# Fitting a helical minibinder to a MarR family regulator

A protein surface that mixes hydrocarbon with charge sets a binder two tasks: to cover the nonpolar side chains, and to leave the polar groups with either water or a partner. This site on a MarR family transcriptional regulator from Trinickia is such a surface, with phenylalanine, leucine and alanine lying among glutamates and arginines. All structures and changes in binding described here are computed predictions, not measurements.

Target sequence: MTVLLYLWTAWQESPDKPWSLPKLGKRTDLPMSTLRRTLSRLQGAGLVELRMSEDDERTTAALSSAGIEFSTQLFRPE

Starting binder, 69 residues: SSRRIARRYRRILRRRIRRLGGAGSPMGGRRLEALIEVIAEMIEETDDEEQYEKLMSILEAAMEVLEAA

Predicted complex (target, then binder):
Amino acid sequence: MTVLLYLWTAWQESPDKPWSLPKLGKRTDLPMSTLRRTLSRLQGAGLVELRMSEDDERTTAALSSAGIEFSTQLFRPE
Amino acid sequence: SSRRIARRYRRILRRRIRRLGGAGSPMGGRRLEALIEVIAEMIEETDDEEQYEKLMSILEAAMEVLEAA
């Protein structure tokens, strides 16, 4: 839940600038191992995409199109 | 409204999730099953009643898609 909420927040703030895993870990207050496991599960469900950063080979995470639809239904006020 | 009720019906609800996941997914049933499991775990973990109800609605729709397969 928390990881997905922050990915949705990141998409709303800057759709073309996904957050790195260190930034996401700081914002969620999760250990990196827990964060990576959660992201792997979300990726397997088709909700998240993981991408290599161009500068540092750091991984970034962003919602997929299905993840945006799912998160919008979950977090948007009716 | 009870989380125990949602856990008890988890197996039954999986049969109905097919329609939601098939609308734009080329990956077929495996991806849909993974999505259902993520939703079910979120339902078991959330303490927010509004989030719980939204998750249940999404799960119900997704279970209908799965059963129609």
């Amino acid at each position: 839940m928390t990881v997905l909420l922050y990915l949705w927040t990141a998409w709303q703030e800057s759709p073309d600038k996904p957050w790195s895993l260190p930034k996401l870990g700081k914002r969620t207050d999760l250990p990196m191992s827990t964060l990576r496991r959660t992201l792997s599960r979300l990726q397997g469900a088709g909700l998240v995409e993981l991408r290599m950063s161009e500068d540092d080979e750091r991984t970034t995470a962003a919602l997929s199109s299905a993840g945006i639809e799912f998160s919008t239904q979950l977090f948007r006020p009716e | 409204s009870s989380r125990r009720i949602a856990r008890r019906y988890r197996r039954i609800l999986r049969r109905r999730i097919r329609r939601l996941g098939g609308a734009g997914s080329p990956m077929g049933g495996r991806r849909l099953e993974a999505l259902i499991e993520v939703i079910a775990e979120m339902i078991e973990e959330t303490d927010d009643e509004e989030q719980y109800e939204k998750l249940m609605s999404i799960l119900e729709a997704a279970m209908e898609v799965l059963e129609a397969a």

From the binder's second helix, R31, A34 and L35 cover target A45, while L35, I39 and M42 meet target F70, and E41 forms a salt bridge with target R41. From the third helix, Q51, K54 and L55 gather around target L74.

Each mutant is made from the best design so far, called the incumbent. Residues belong to the binder unless marked as the target's.

## 1. M42F

The M42F mutant is predicted to associate about as readily as the starting design. Methionine in the second helix touches target F70; phenylalanine also reaches target M1 and L4. The wider contact brings no clear advantage, and the edit is not kept.

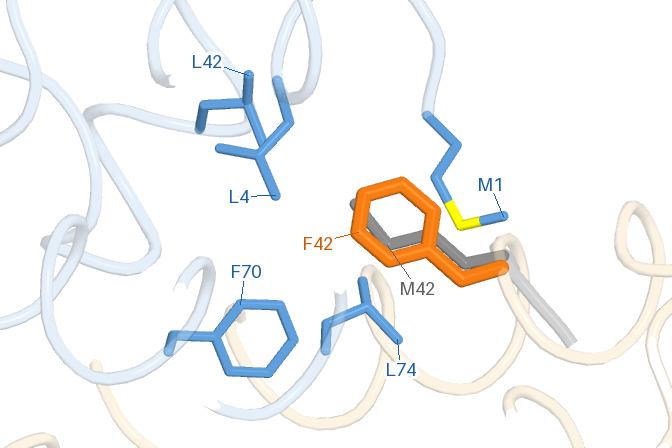
M42F, with the old side chain in gray, the new one in orange, and target M1, L4, L42, F70 and L74 in blue. These views use one predicted model apiece and draw its polar contacts as dashes; the text follows the consensus of the predictions, so the two can differ.

## 2. S1N

With S1N, predicted binding stays about where it was. Neither serine nor asparagine at the binder's amino terminus makes lasting contact with the target, which probably explains the indifference. Serine stays.

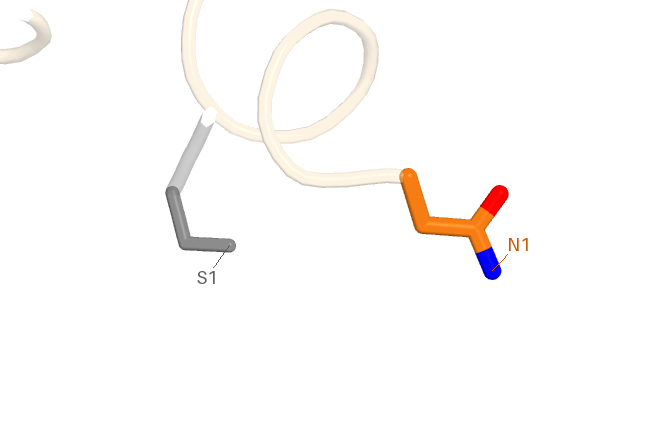
S1N, with the old binder laid onto the new pose and no target residue near enough to draw.

## 3. M42V

For M42V, the computed affinity declines. Methionine lies against target F70, whereas the valine mutant cannot be placed reliably. Valine is also nonpolar, but it is short and branches near the backbone, so it may lack the necessary reach.

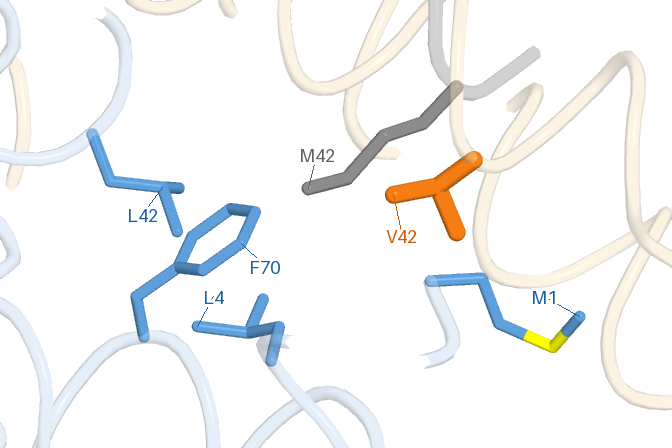
M42V beside target M1, L4, L42 and F70.

## 4. Q51F

Q51F is modelled as roughly neutral for affinity. Glutamine in the third helix rests on target L74, and the ring adds target M1 and F75. More nonpolar contact does not by itself make a better design, and glutamine is retained.

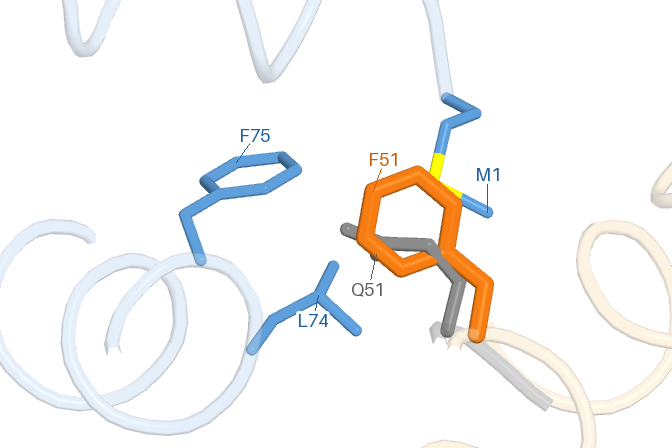
Q51F with target M1, L74 and F75.

## 5. K54G

The prediction places K54G below the incumbent. This third-helix lysine leans on target L74 and donates a hydrogen bond to the backbone of target R76. Glycine has no side chain for either job, and the mutant's position on the target is uncertain.

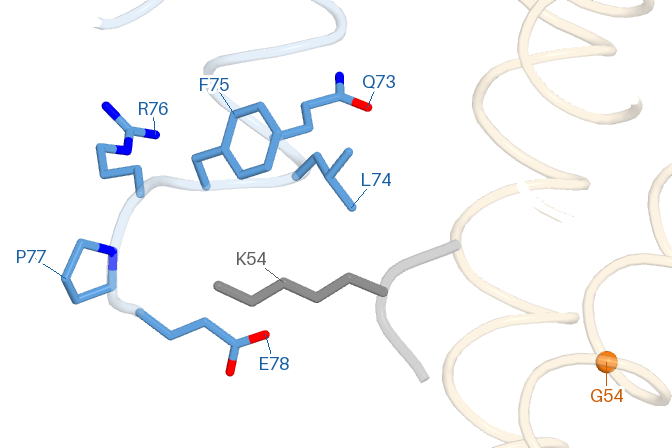
K54G laid onto the earlier design's pose, beside target Q73 through E78.

## 6. K54Q

The K54Q mutant is expected to associate less readily than the incumbent. No dependable arrangement of the complex emerges. Glutamine can donate hydrogen bonds but, being shorter and uncharged, may replace lysine poorly at the backbone of target R76.

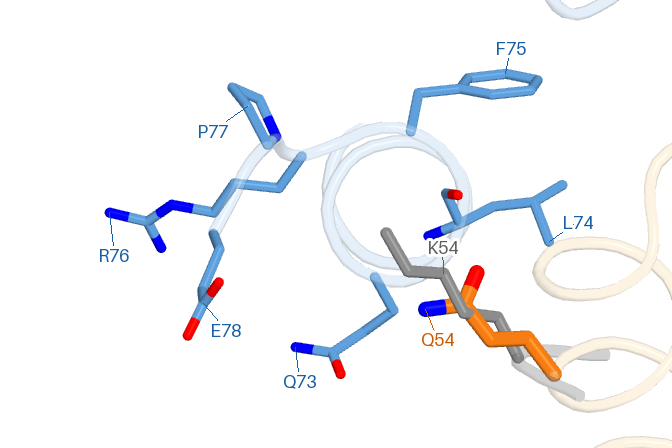
K54Q alongside target Q73 through E78.

## 7. K54L

When it comes to K54L, predicted binding gets worse. Leucine could in principle cover target L74, but its side chain cannot hydrogen-bond to target R76, and the binding geometry is unresolved. Hydrocarbon alone seems insufficient here.

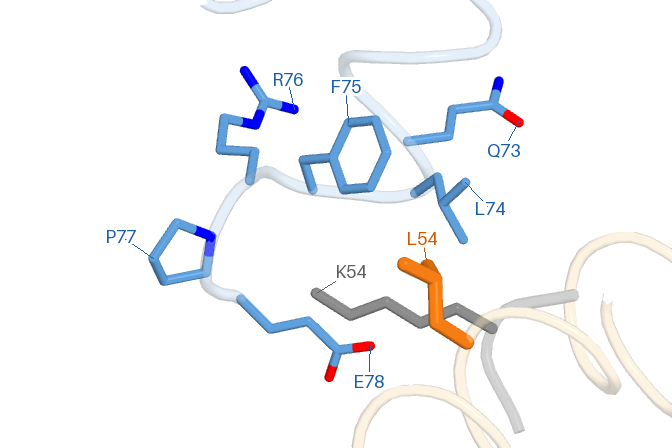
K54L superimposed on the earlier design's pose, with target Q73 through E78.

## 8. L35G

For L35G, the modelled affinity falls. Leucine in the second helix spans target A45, L47 and F70; without it, the binder finds no convincing placement. Glycine removes that nonpolar cover and tends to destabilize helices, and either effect could contribute.

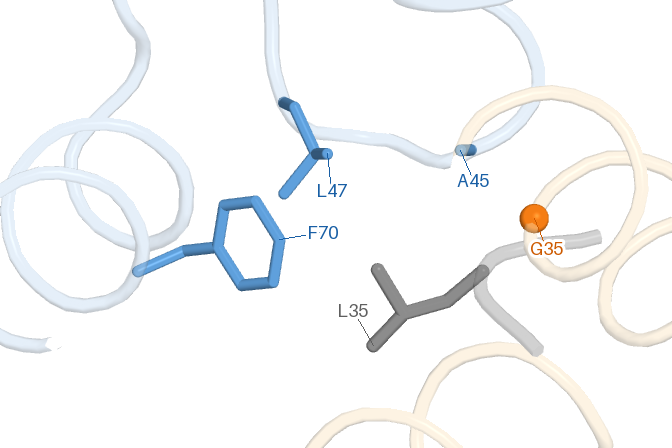
L35G opposite target A45, L47 and F70.

## 9. R31E

R31E is predicted to enhance affinity greatly, and this mutant replaces the starting design as the incumbent. In the second helix, glutamate touches target A45 and G46 just as arginine does. The gains appear in the first helix, where Y9 now meets target F70, I12 meets target E69, and R16 meets target G46.

The glutamate makes no salt bridge to the target, so its effect may be indirect. The first helix is rich in arginine, and reversing a charge on the neighbouring helix could ease repulsion within the binder, letting both settle against the site.

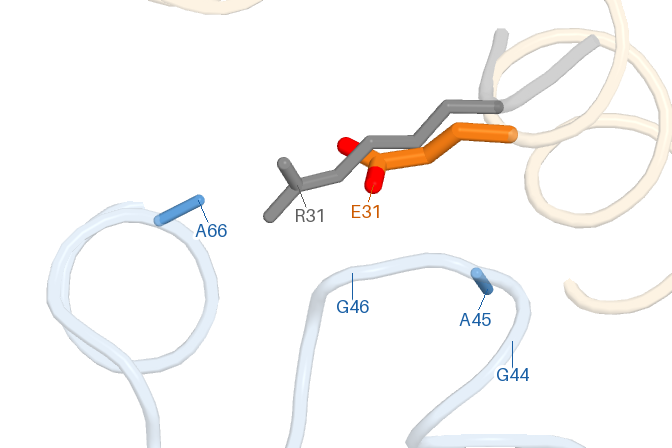
R31E near target G44, A45, G46 and A66.

## 10. I39Y

I39Y ranks far below the new incumbent in predicted binding. Isoleucine in the second helix sits against target F70, while the tyrosine mutant has no trustworthy bound structure. A larger ring with a polar hydroxyl may not fit the same space.

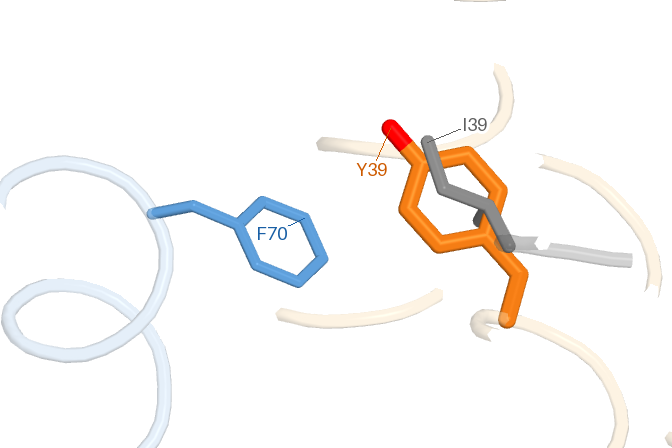
I39Y next to target F70.

## 11. R16S

The R16S mutant is computed to associate less readily. Arginine reaches from the first helix to target G46 and A66, but serine holds no steady contact, and E31 also loses target A45 and G46. The long side chain seems to support this whole edge of the interface.

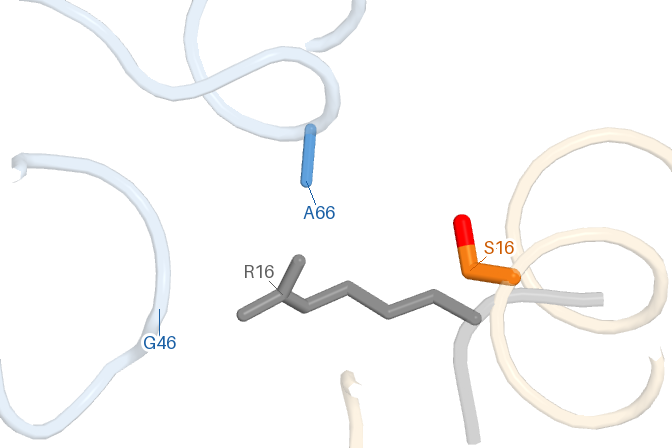
R16S with target G46 and A66.

## 12. M42F

With M42F made alongside the retained E31, predicted binding gets better, and R31E/M42F becomes the incumbent. Methionine here touches target M1 and F70, and phenylalanine adds target L4. Elsewhere, R8 gains contact with target E69, I12 with target A66, and E50 with target E78.

The same edit is neutral in mutant 1, so its value depends on the rest of the binder. Perhaps the rigid ring pays off only once the first helix is engaged.

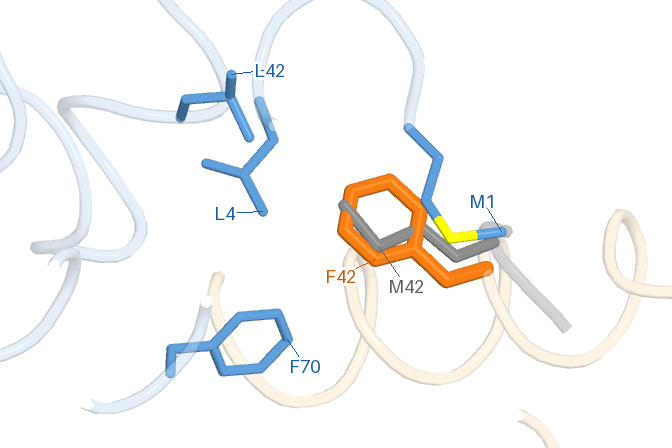
M42F among target M1, L4, L42 and F70.

## 13. L20V

For L20V, the expected affinity drops sharply. Neither side chain at this first-helix position stays in contact with the target. Yet I5 loses target Q73, and R8 loses its packing and salt bridge with target E69, although R16 gains target A66 and L35 gains target F70. Leucine may position the helix from within the binder, a role for which the shorter, less helix-favoring valine is poorly suited.

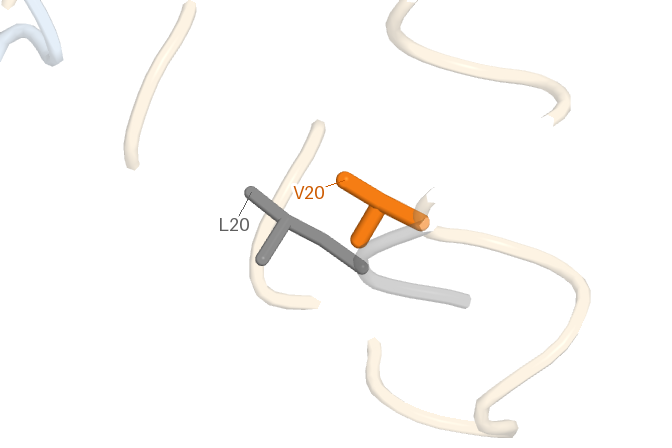
L20V, with no target residue close enough to show.

## 14. K54L

On this incumbent, K54L is modelled as a strongly affinity-reducing edit. Lysine now hydrogen-bonds to the backbone of target Q73 and R76 and lies against target L74 and E78. Leucine touches target Q73 and L74 without those bonds, and E50 parts from target E78. The comparison suggests that lysine's charged tip matters.

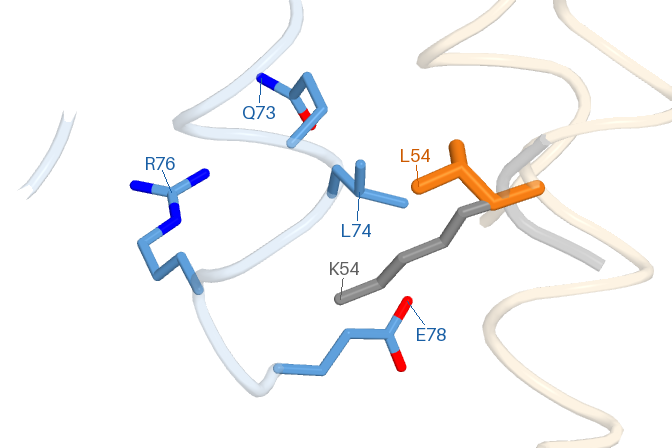
K54L beside target Q73, L74, R76 and E78.

## 15. K54Q

The calculation puts K54Q far below the incumbent. The complex is too uncertain for its contacts to be read. As in mutant 6, a neutral amide appears unable to stand in for lysine at the target's backbone.

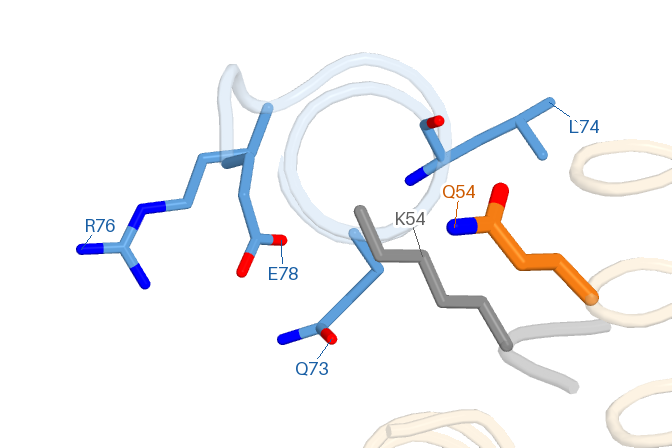
K54Q with target Q73, L74, R76 and E78.

## 16. L35F

The L35F mutant is predicted to associate about as readily as the incumbent. Phenylalanine keeps target L47 and trades target A45 for F70. Y9 and R16 gain hydrogen bonds to the target's backbone, while Y9 loses target E69 and I12 loses target A66. The exchanges may cancel, and leucine stays.

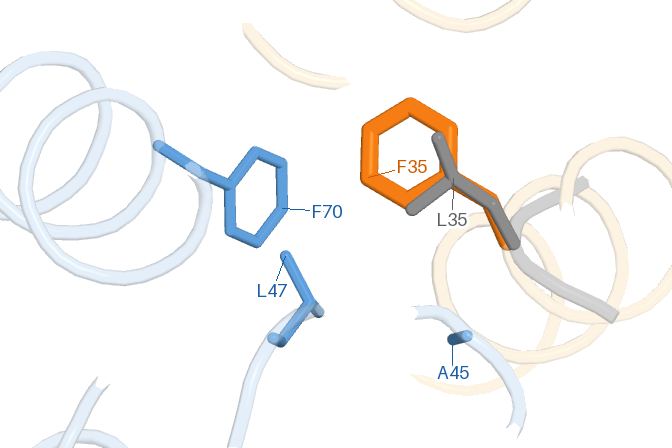
L35F facing target A45, L47 and F70.

## 17. F42Q

With F42Q, modelled binding gets much worse. The ring covers target M1, L4 and F70, whereas the glutamine mutant has no well-defined placement. Glutamine is nearly as long as methionine, so its polarity is the likelier problem on this hydrophobic patch.

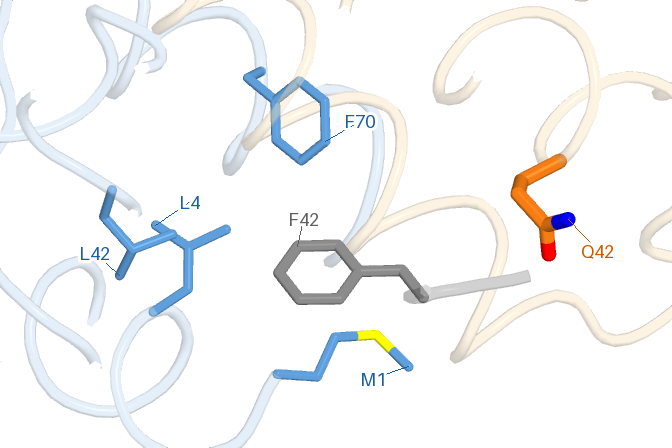
F42Q laid onto the earlier design's pose, with target M1, L4, L42 and F70.

## 18. E50L

For E50L, the predicted affinity holds roughly steady. Glutamate in the third helix lies against the like-charged target E78, and leucine keeps the contact without the charge. Water may already screen the repulsion, leaving little to gain. The edit is not adopted.

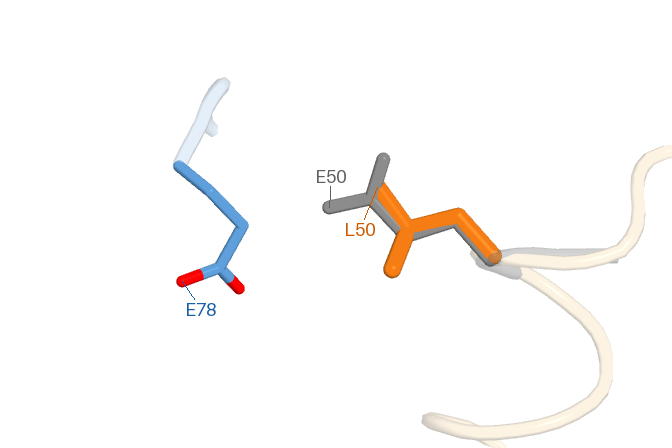
E50L next to target E78.

## 19. K54Y

K54Y is computed to reduce affinity severely. Tyrosine touches target F70, Q73 and L74 but makes none of lysine's backbone hydrogen bonds. R8 also loses target E69, and I12 loses target A66. New packing by V38 on target L42 and L55 on target F70 apparently cannot compensate.

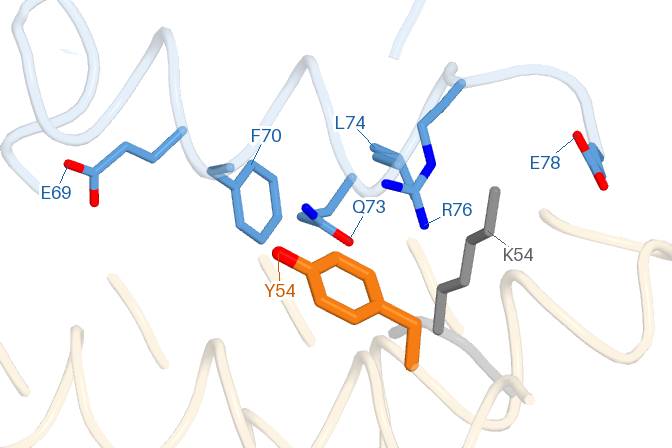
K54Y amid target E69, F70, Q73, L74, R76 and E78.

## What the target asks of a binder

The best design overall is R31E/M42F, predicted to bind far better than the start and modelled with a confident interface.

Final sequence: SSRRIARRYRRILRRRIRRLGGAGSPMGGRELEALIEVIAEFIEETDDEEQYEKLMSILEAAMEVLEAA

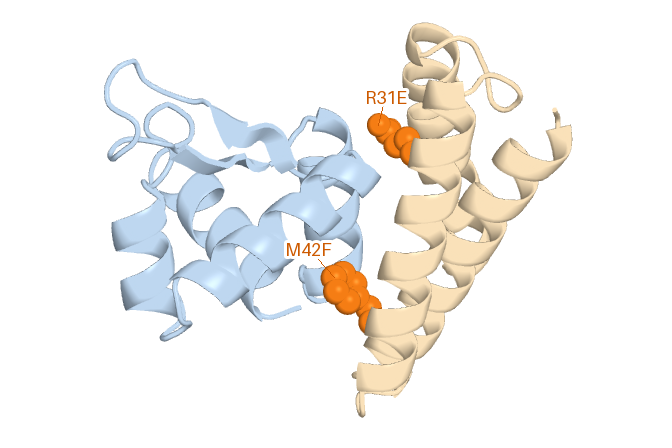
The final complex, with the target in pale blue, the binder in pale orange and the R31E/M42F side chains as orange spheres.

The predictions favor a nonpolar centre, with positions 35, 39 and 42 covering target A45, L47, F70, M1 and L4. Position 35 accepts leucine or phenylalanine but suffers with glycine, and position 39 prefers isoleucine to tyrosine. Position 42 calls for a large hydrophobic side chain, with phenylalanine best once E31 is present; valine and glutamine are to be avoided.

Around that centre, they favor glutamate over arginine at 31, together with a first helix that lies against the target and pairs R8 with target E69. R16 and L20 are worth preserving, although L20 makes no steady target contact itself. At 54 they favor lysine, whose long chain can pass over target L74 and offer its charged tip to the backbone of target Q73 and R76. Glycine, glutamine, leucine and tyrosine there all weaken predicted binding.